A site that mixes exposed backbone with nonpolar side chains poses a double problem: a binder must replace the hydrogen bonds that water made there while fitting closely over the greasy surface. The site here belonged to a MULE transposase domain-containing protein from Sesamum, and the binder was a 94-residue minibinder. All structures and binding effects were computed, not measured.

Target sequence: MDGNQQVLPLAFAVVDEGTYPSWKWFLQQLSRHVIRGRRGMCLISDRHGGLIKAVREGPDFVSPHGVHRYCLRHVCSNFNSTIKNVVLKDLCWQAGSKYQLRKFNRIMEEIKKHDVKAFAYLDQINKEKWTASHDGGWRCSILTTNMS

Starting binder: SKEKKEKRERLRKFLEELLKLSQETLKRIENGEGDAGDLFNSFQEEIMKKIKKYKLKSLKFIQVPPLLNKFDYKGFVNLQIEVAEIHLEKLAKQ

A model of the two together, with the target as the first chain:
């Protein structure tokens, strides 16, 4: 690593449906053979329930050893699948990408004024997991996965 | 069933190429054929091309940002070999 460029390694779990047992097996192998007790790792992924459960049960991506964060692109896509409003999708992206808490709050209020259900959808998601303003620096400015 | 069979065949071909690419990359890293990070980056780029080639955009993946001077490129490539072998064996039993 050259200190100011981000070369992001990708771990592939080749699964038909992304089931909990498949993710659990993969994360166990990653822990044993690659991470091997190293701390400070951040996992960035979509919001699959089986993956979330497997991550929570493992040692590498839970506080204080590491963290699990959501890909902002997937958050916005999932949001739009429910809300179906491109303007609100753009505001969702803007909210998640702001580093300043004040700017995040302003955009969330704008979303709320447009559609209270859209606001409620985003408000139920742990802000540490999808927003830059609440991340604490674990993402190292990485908002999305490289595969999307 | 025809659509499922076609997707399974594309997945099988991808896994065979992933296995070969992973084995080749591991050998180059072990032989000291350049910077391990550069070899790993080329490996990742080739995987992305193959995912597009076989229309497997639905594959699930994760991203783990590396720690400075601590990421185990060799260990990760070994894991990819293991992943490919297990899934190829699973497909052969179908």
């Amino acid at each position: 690593m050259d200190g100011n460029q981000q070369v992001l390694p990708l771990a592939f779990a080749v699964v038909d449906e992304g089931t909990y047992p498949s993710w659990k097996w993969f994360l166990q192998q990653l822990s044993r053979h690659v991470i091997r007790g190293r701390r400070g790792m951040c996992l960035i992924s979509d919001r699959h329930g089986g993956l979330i459960k497997a991550v929570r049960e493992g040692p590498d991506f839970v506080s204080p050893h590491g963290v699990h964060r959501y890909c902002l692109r997937h958050v916005c896509s999932n949001f739009n699948s429910t809300i179906k409003n491109v303007v609100l999708k753009d505001l969702c992206w803007q909210a998640g990408s702001k580093y300043q808490l004040r700017k995040f709050n302003r955009i969330m209020e704008e979303i709320k004024k447009h559609d209270v259900k859209a606001f409620a959808y985003l408000d139920q998601i742990n802000k540490e997991k999808w927003t830059a303003s609440h991340d604490g620096g674990w993402r190292c400015s990485i908002l999305t996965t490289n595969m999307s | 069933s025809k659509e499922k069979k076609e997707k399974r065949e594309r997945l099988r071909k991808f896994l065979e190429e992933l296995l070969k690419l992973s084995q080749e990359t591991l050998k180059r890293i072990e032989n000291g054929e350049g910077d391990a990070g550069d070899l790993f980056n080329s490996f990742q780029e080739e995987i992305m091309k193959k995912i597009k080639k076989y229309k497997l955009k639905s594959l699930k993946f994760i991203q783990v940002p590396p720690l400075l001077n601590k990421f185990d490129y060799k260990g990760f490539v070994n894991l990819q070999i293991e992943v490919a072998e297990i899934h190829l064996e699973k497909l052969a039993k179908q």

Each candidate was compared with the parent sequence, meaning the best design up to that point. The first carried N41->L, in the binder's second helix, where the asparagine had rested against target V7. Modeling suggested that the binder retained its affinity, and the parent stayed. Leucine found no lasting partner, so the position probably contributed little.

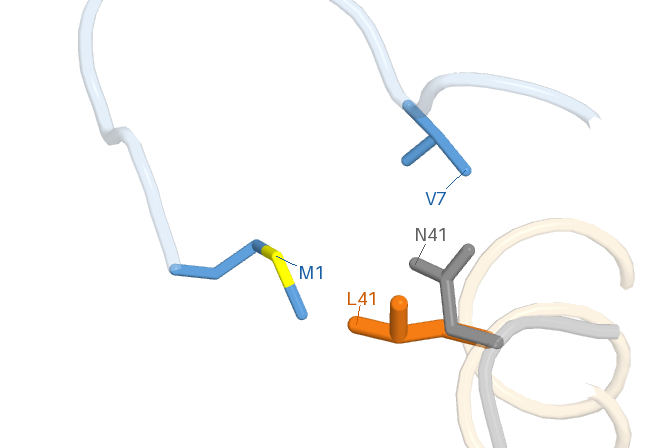
N41->L near target M1 and V7, with the old side chain gray, the new one orange and target residues blue. Here and below, any dashes link polar atoms that lie close in one sampled model; the text goes by what most predictions agree on, which may be fewer bonds.

In L59->N/L79->P, the binder's strand residue L59 had grazed target V14, while L79, in the third helix, had lain against target F26, Q29 and L30. If tested, this candidate should come out behind the parent. It could not be placed reliably on the target. Proline plausibly disrupted the helix, although neither change was examined alone.

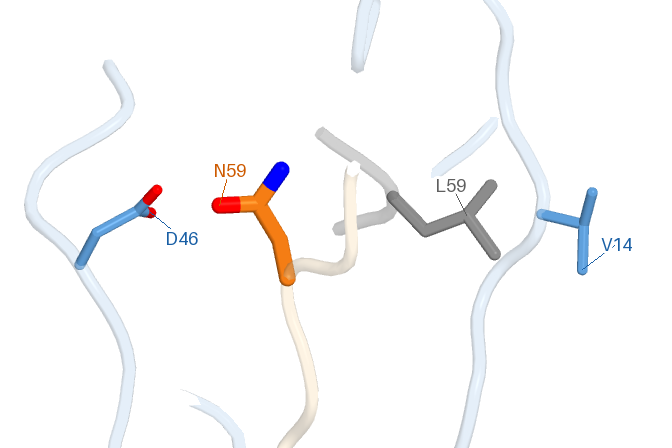
L59->N laid onto the earlier design's pose, near target V14 and D46.

I86->Y altered a third-helix residue that touched target W25. In this variant, predicted recognition of the target was far better, and it became the parent sequence. Tyrosine met the same tryptophan, and binder E82 gained contact with target H33. A broad aromatic ring probably covered the indole better than a branched aliphatic chain had.

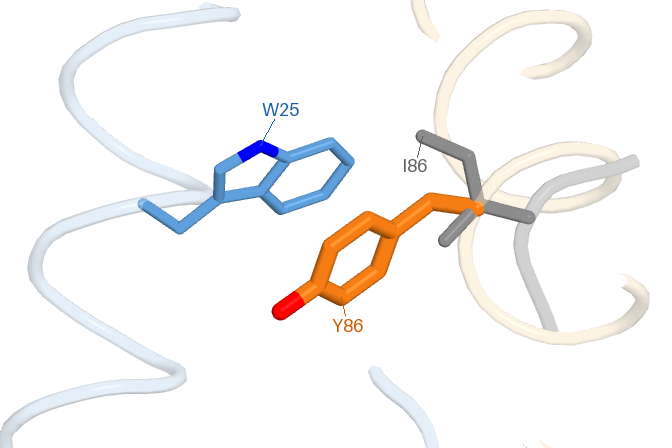
I86->Y beside target W25.

L67->A/Y86->I shortened a loop leucine that skimmed target G40 and removed the ring beside target W25. Modeling suggested that the binder lost affinity. A67 only brushed target C140, while I86 still reached target W25. Given the previous comparison, losing tyrosine was the likely cost, with the alanine's share unknown.

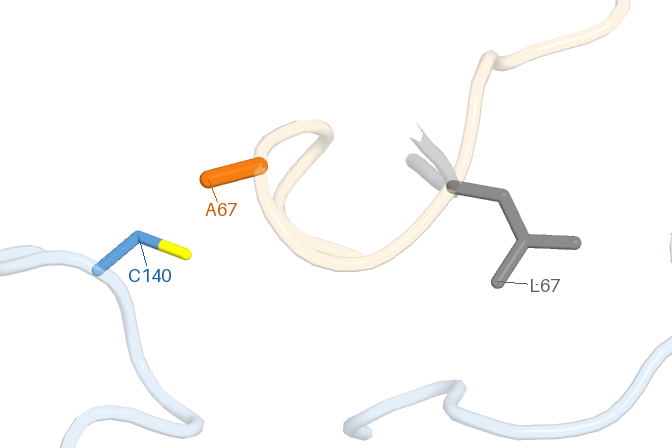
L67->A near target C140, with the old binder laid onto the new pose.

F61->P replaced a binder strand residue lying against target F12. If tested, it should come out level with the parent, which was kept. Proline touched target F12 and M147, and binder Q80 gained a hydrogen bond to the F12 backbone. These contacts may have offset the missing aromatic ring.

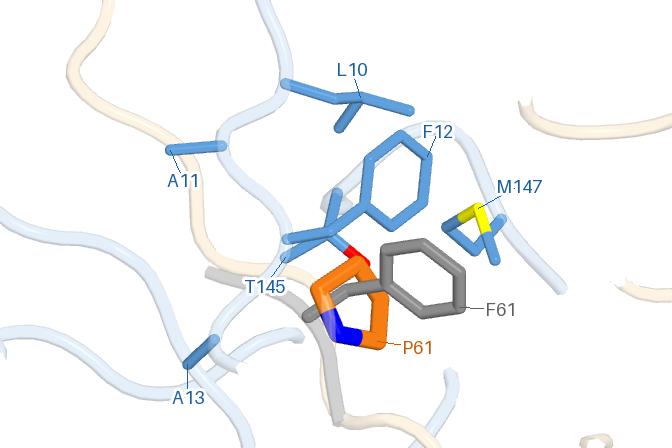
F61->P among target L10, A11, F12, A13, T145 and M147.

F71->L/D72->Q changed a binder loop in which F71 touched target P9 and D72 formed a salt bridge with target R36. Predicted recognition was poorer. L71 scarcely reached target R36, Q72 leaned on target R38, and binder P65 lost target I44 and I142. Either the missing charge or the missing ring could have loosened the loop.

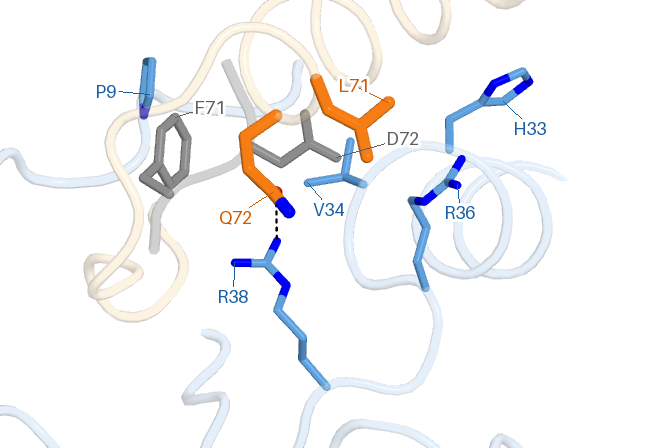
F71->L/D72->Q near target P9, H33, V34, R36 and R38.

K60->A/Y86->A trimmed two side chains. Binder K60, in the strand, had paired backbones with target V14, touched W23 and formed a salt bridge with D46; binder Y86 had covered target W25. The model suggested a loss of affinity. A60 merely grazed target F12, and A86 remained against target W25. Both methyl groups presumably buried less surface, but their effects could not be separated.

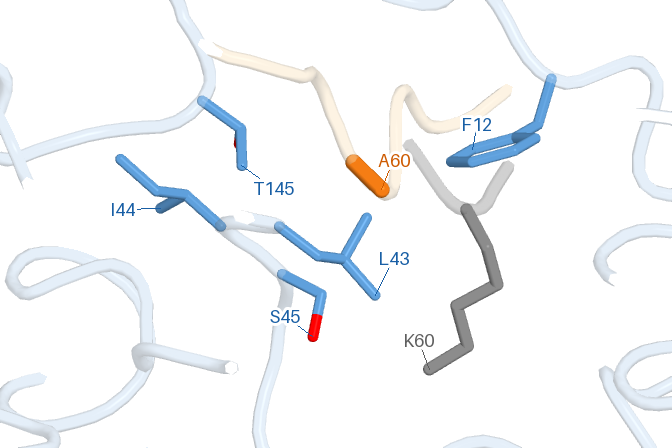
K60->A near target F12, L43, I44 and S45, with the old binder laid onto the new pose.

L59->V changed a strand leucine that, in this parent, contacted target V15. The candidate was predicted to come out ahead and was carried forward. Valine met target F12, and binder S58 paired backbones with target V15, although binder K60 lost its salt bridge. Valine's branching near the backbone favors strands, which may have improved the pairing.

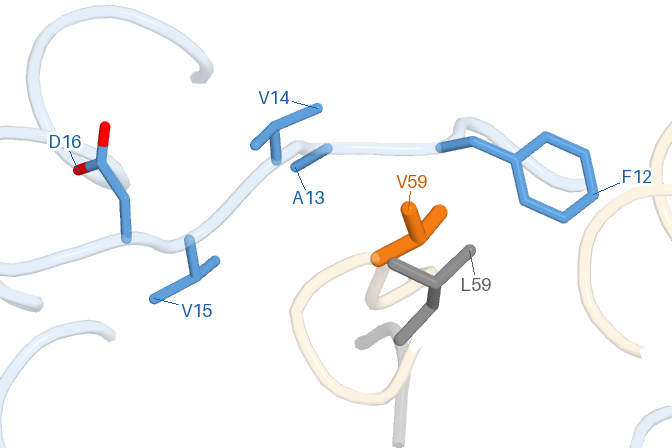
L59->V beside target F12 through D16.

In I47->Y/H87->F, the second-helix isoleucine had touched target F12, and the third-helix histidine target V14. Computed recognition was far poorer. The binder shifted, with Y47 hydrogen-bonding to the backbone of target A11 and F87 lying against target V15 and D16. Binder Q44 lost its hold on target L10. One or both larger rings may have been hard to accommodate.

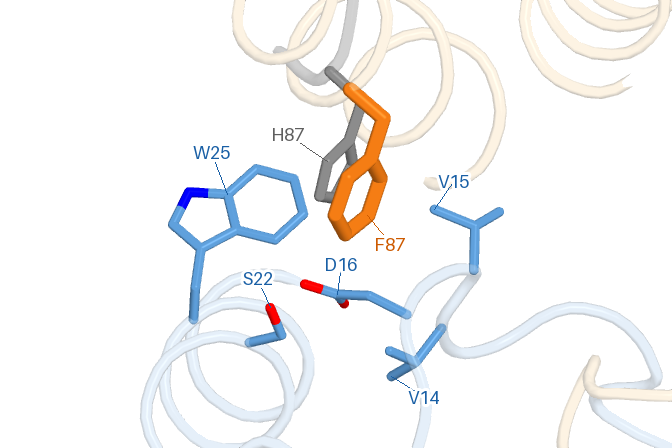
H87->F near target V14, V15, D16, S22 and W25.

I62->F enlarged a strand residue that paired backbones with target A11 and nestled among target W23, F26 and L43. Modeling suggested a large loss of affinity. Phenylalanine reached further, to target S45 and L51, but the A11 bond disappeared, as did the pairing of binder S58 with target V15. The ring probably pried the strands apart.

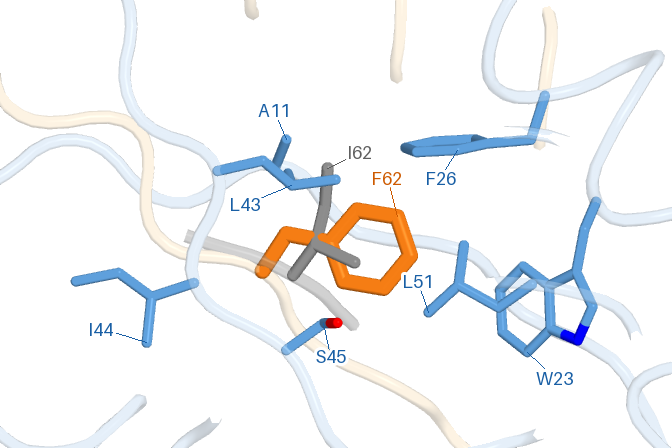
I62->F among target A11, W23, F26, L43, S45 and L51.

N41->W/Q63->M replaced the asparagine beside target V7 and a strand glutamine that touched target L8, L10 and T145 while pairing backbones with I44. If tested, this candidate should fall far behind the parent. The binder moved, both new side chains made only glancing contacts, and the I44 pairing vanished. Tryptophan's bulk or the loss of glutamine's amide could have been responsible.

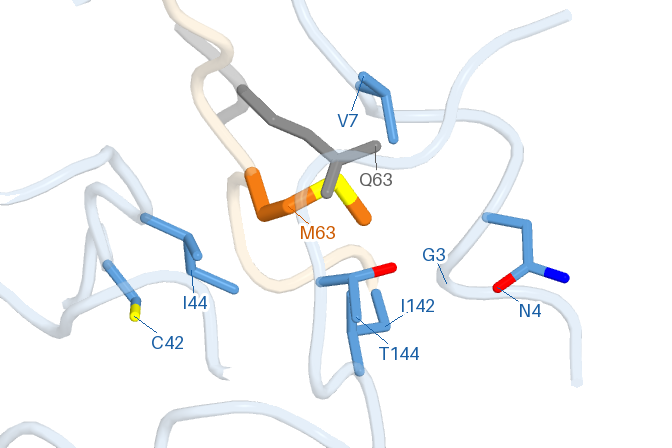
Q63->M near target V7, C42, I44, I142 and T144.

Q63->F changed that same glutamine alone. Predicted recognition was poorer. The ring settled among the target's L10, L30, L43 and F61 as the binder shifted, again without the I44 pairing. As with methionine, a nonpolar side chain may have been unable to keep the strand aligned.

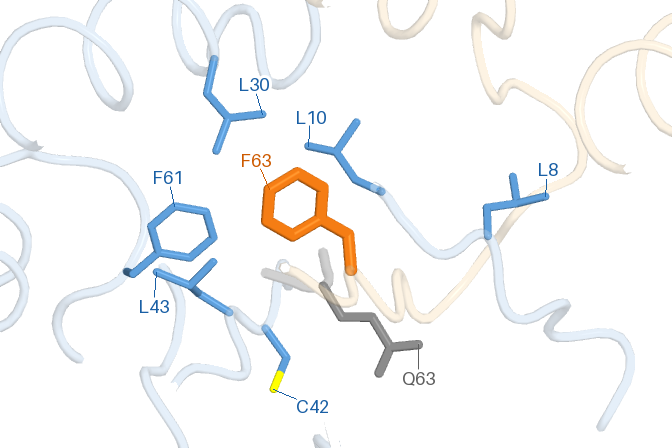
Q63->F near target L10, L30, L43 and F61, with the old binder laid onto the new pose.

I47->W/F76->L enlarged the residue on target F12 and shrank a third-helix residue that touched target P9, L10, A11 and V34. Modeling suggested that the binder gained affinity, and both changes entered the parent sequence. W47 spanned target P9, A11 and F12, while L76 kept target L10 and V34. Binder F14 and L18 also closed onto target F12. Tryptophan seemed to fill space that phenylalanine had vacated, so the benefit may have required the pair.

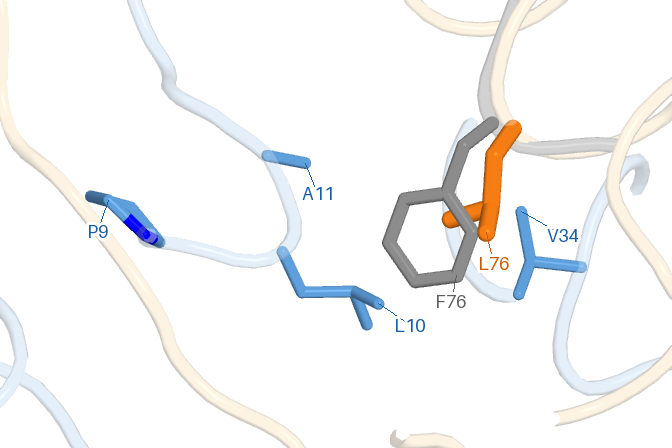
F76->L near target P9, L10, A11 and V34.

H87->S removed a histidine that both leaned on target V14 and hydrogen-bonded to its backbone. This candidate was expected to trail far behind the parent. Serine only brushed target V15, and binder F14 and I51 lost target F12. Histidine apparently combined reach with polarity, which neither serine nor the earlier phenylalanine could do.

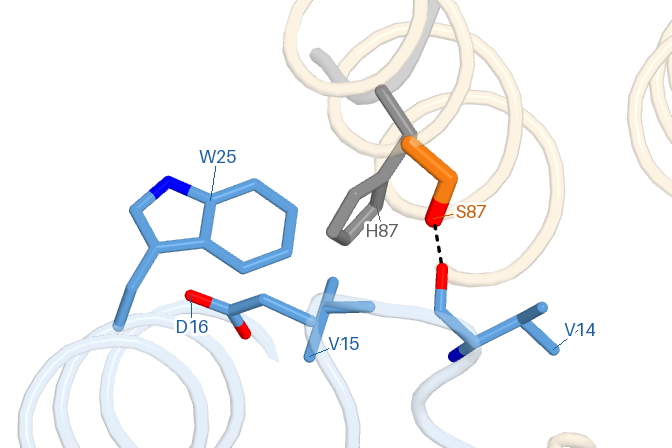
H87->S near target V14, V15, D16 and W25.

K60->Y replaced the strand lysine, which now paired backbones with target A13 and touched V15 and W23. Predicted recognition was far poorer. Tyrosine kept target W23 and reached G18, but its backbone paired with V14 instead, and binder L11, F14 and L18 lost their contacts with target V14 and F12. The ring may have displaced the strand enough to unseat the first helix.

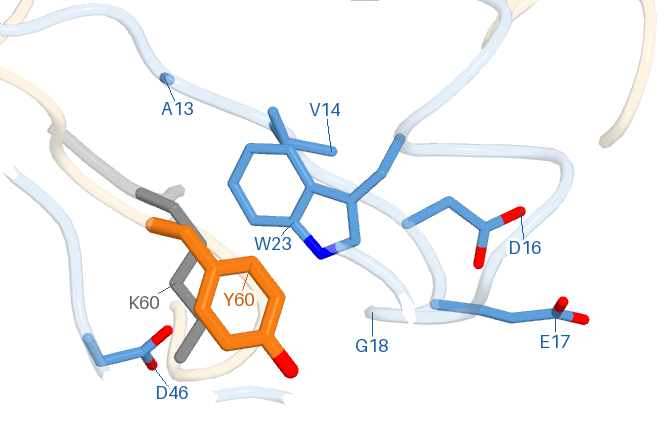
K60->Y near target A13, V14, G18, W23 and D46.

The best design overall carried I47->W/L59->V/F76->L/I86->Y and was predicted to bind far better than the start, with a confidently modeled interface.

Final binder: SKEKKEKRERLRKFLEELLKLSQETLKRIENGEGDAGDLFNSFQEEWMKKIKKYKLKSVKFIQVPPLLNKFDYKGLVNLQIEVAEYHLEKLAKQ

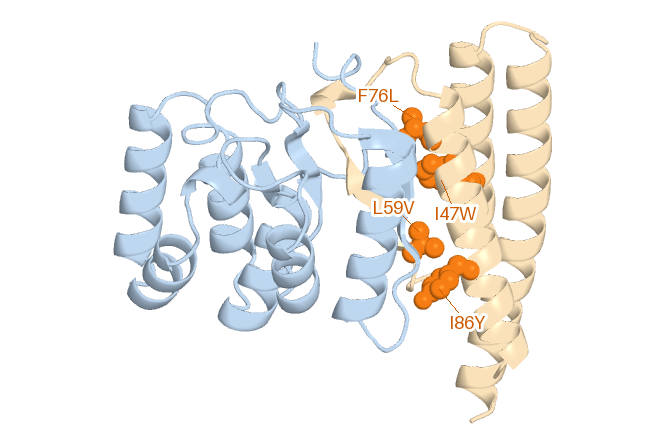
The whole final complex, with the target pale blue, the binder pale orange and side chains that differ from the start as orange spheres.

The predictions favored a binder whose residues 58 to 63 paired with the target's backbone. Within that stretch they preferred valine at 59, lysine at 60, isoleucine at 62 in the pocket of target W23, F26 and L43, and glutamine at 63 for hydrogen bonding. In the binder's helices they favored tyrosine at 86 against target W25, histidine at 87 against target V14, and W47 together with L76 over target P9 to F12. Paired changes gave weaker support for keeping binder L79, F71 and the acidic D72, which faced target R36 and R38. Binder positions 41 and 61 tolerated leucine and proline, respectively. The changes to avoid were aromatic rings at binder positions 60, 62 and 63, a short side chain at 87 and, probably, proline within the third helix.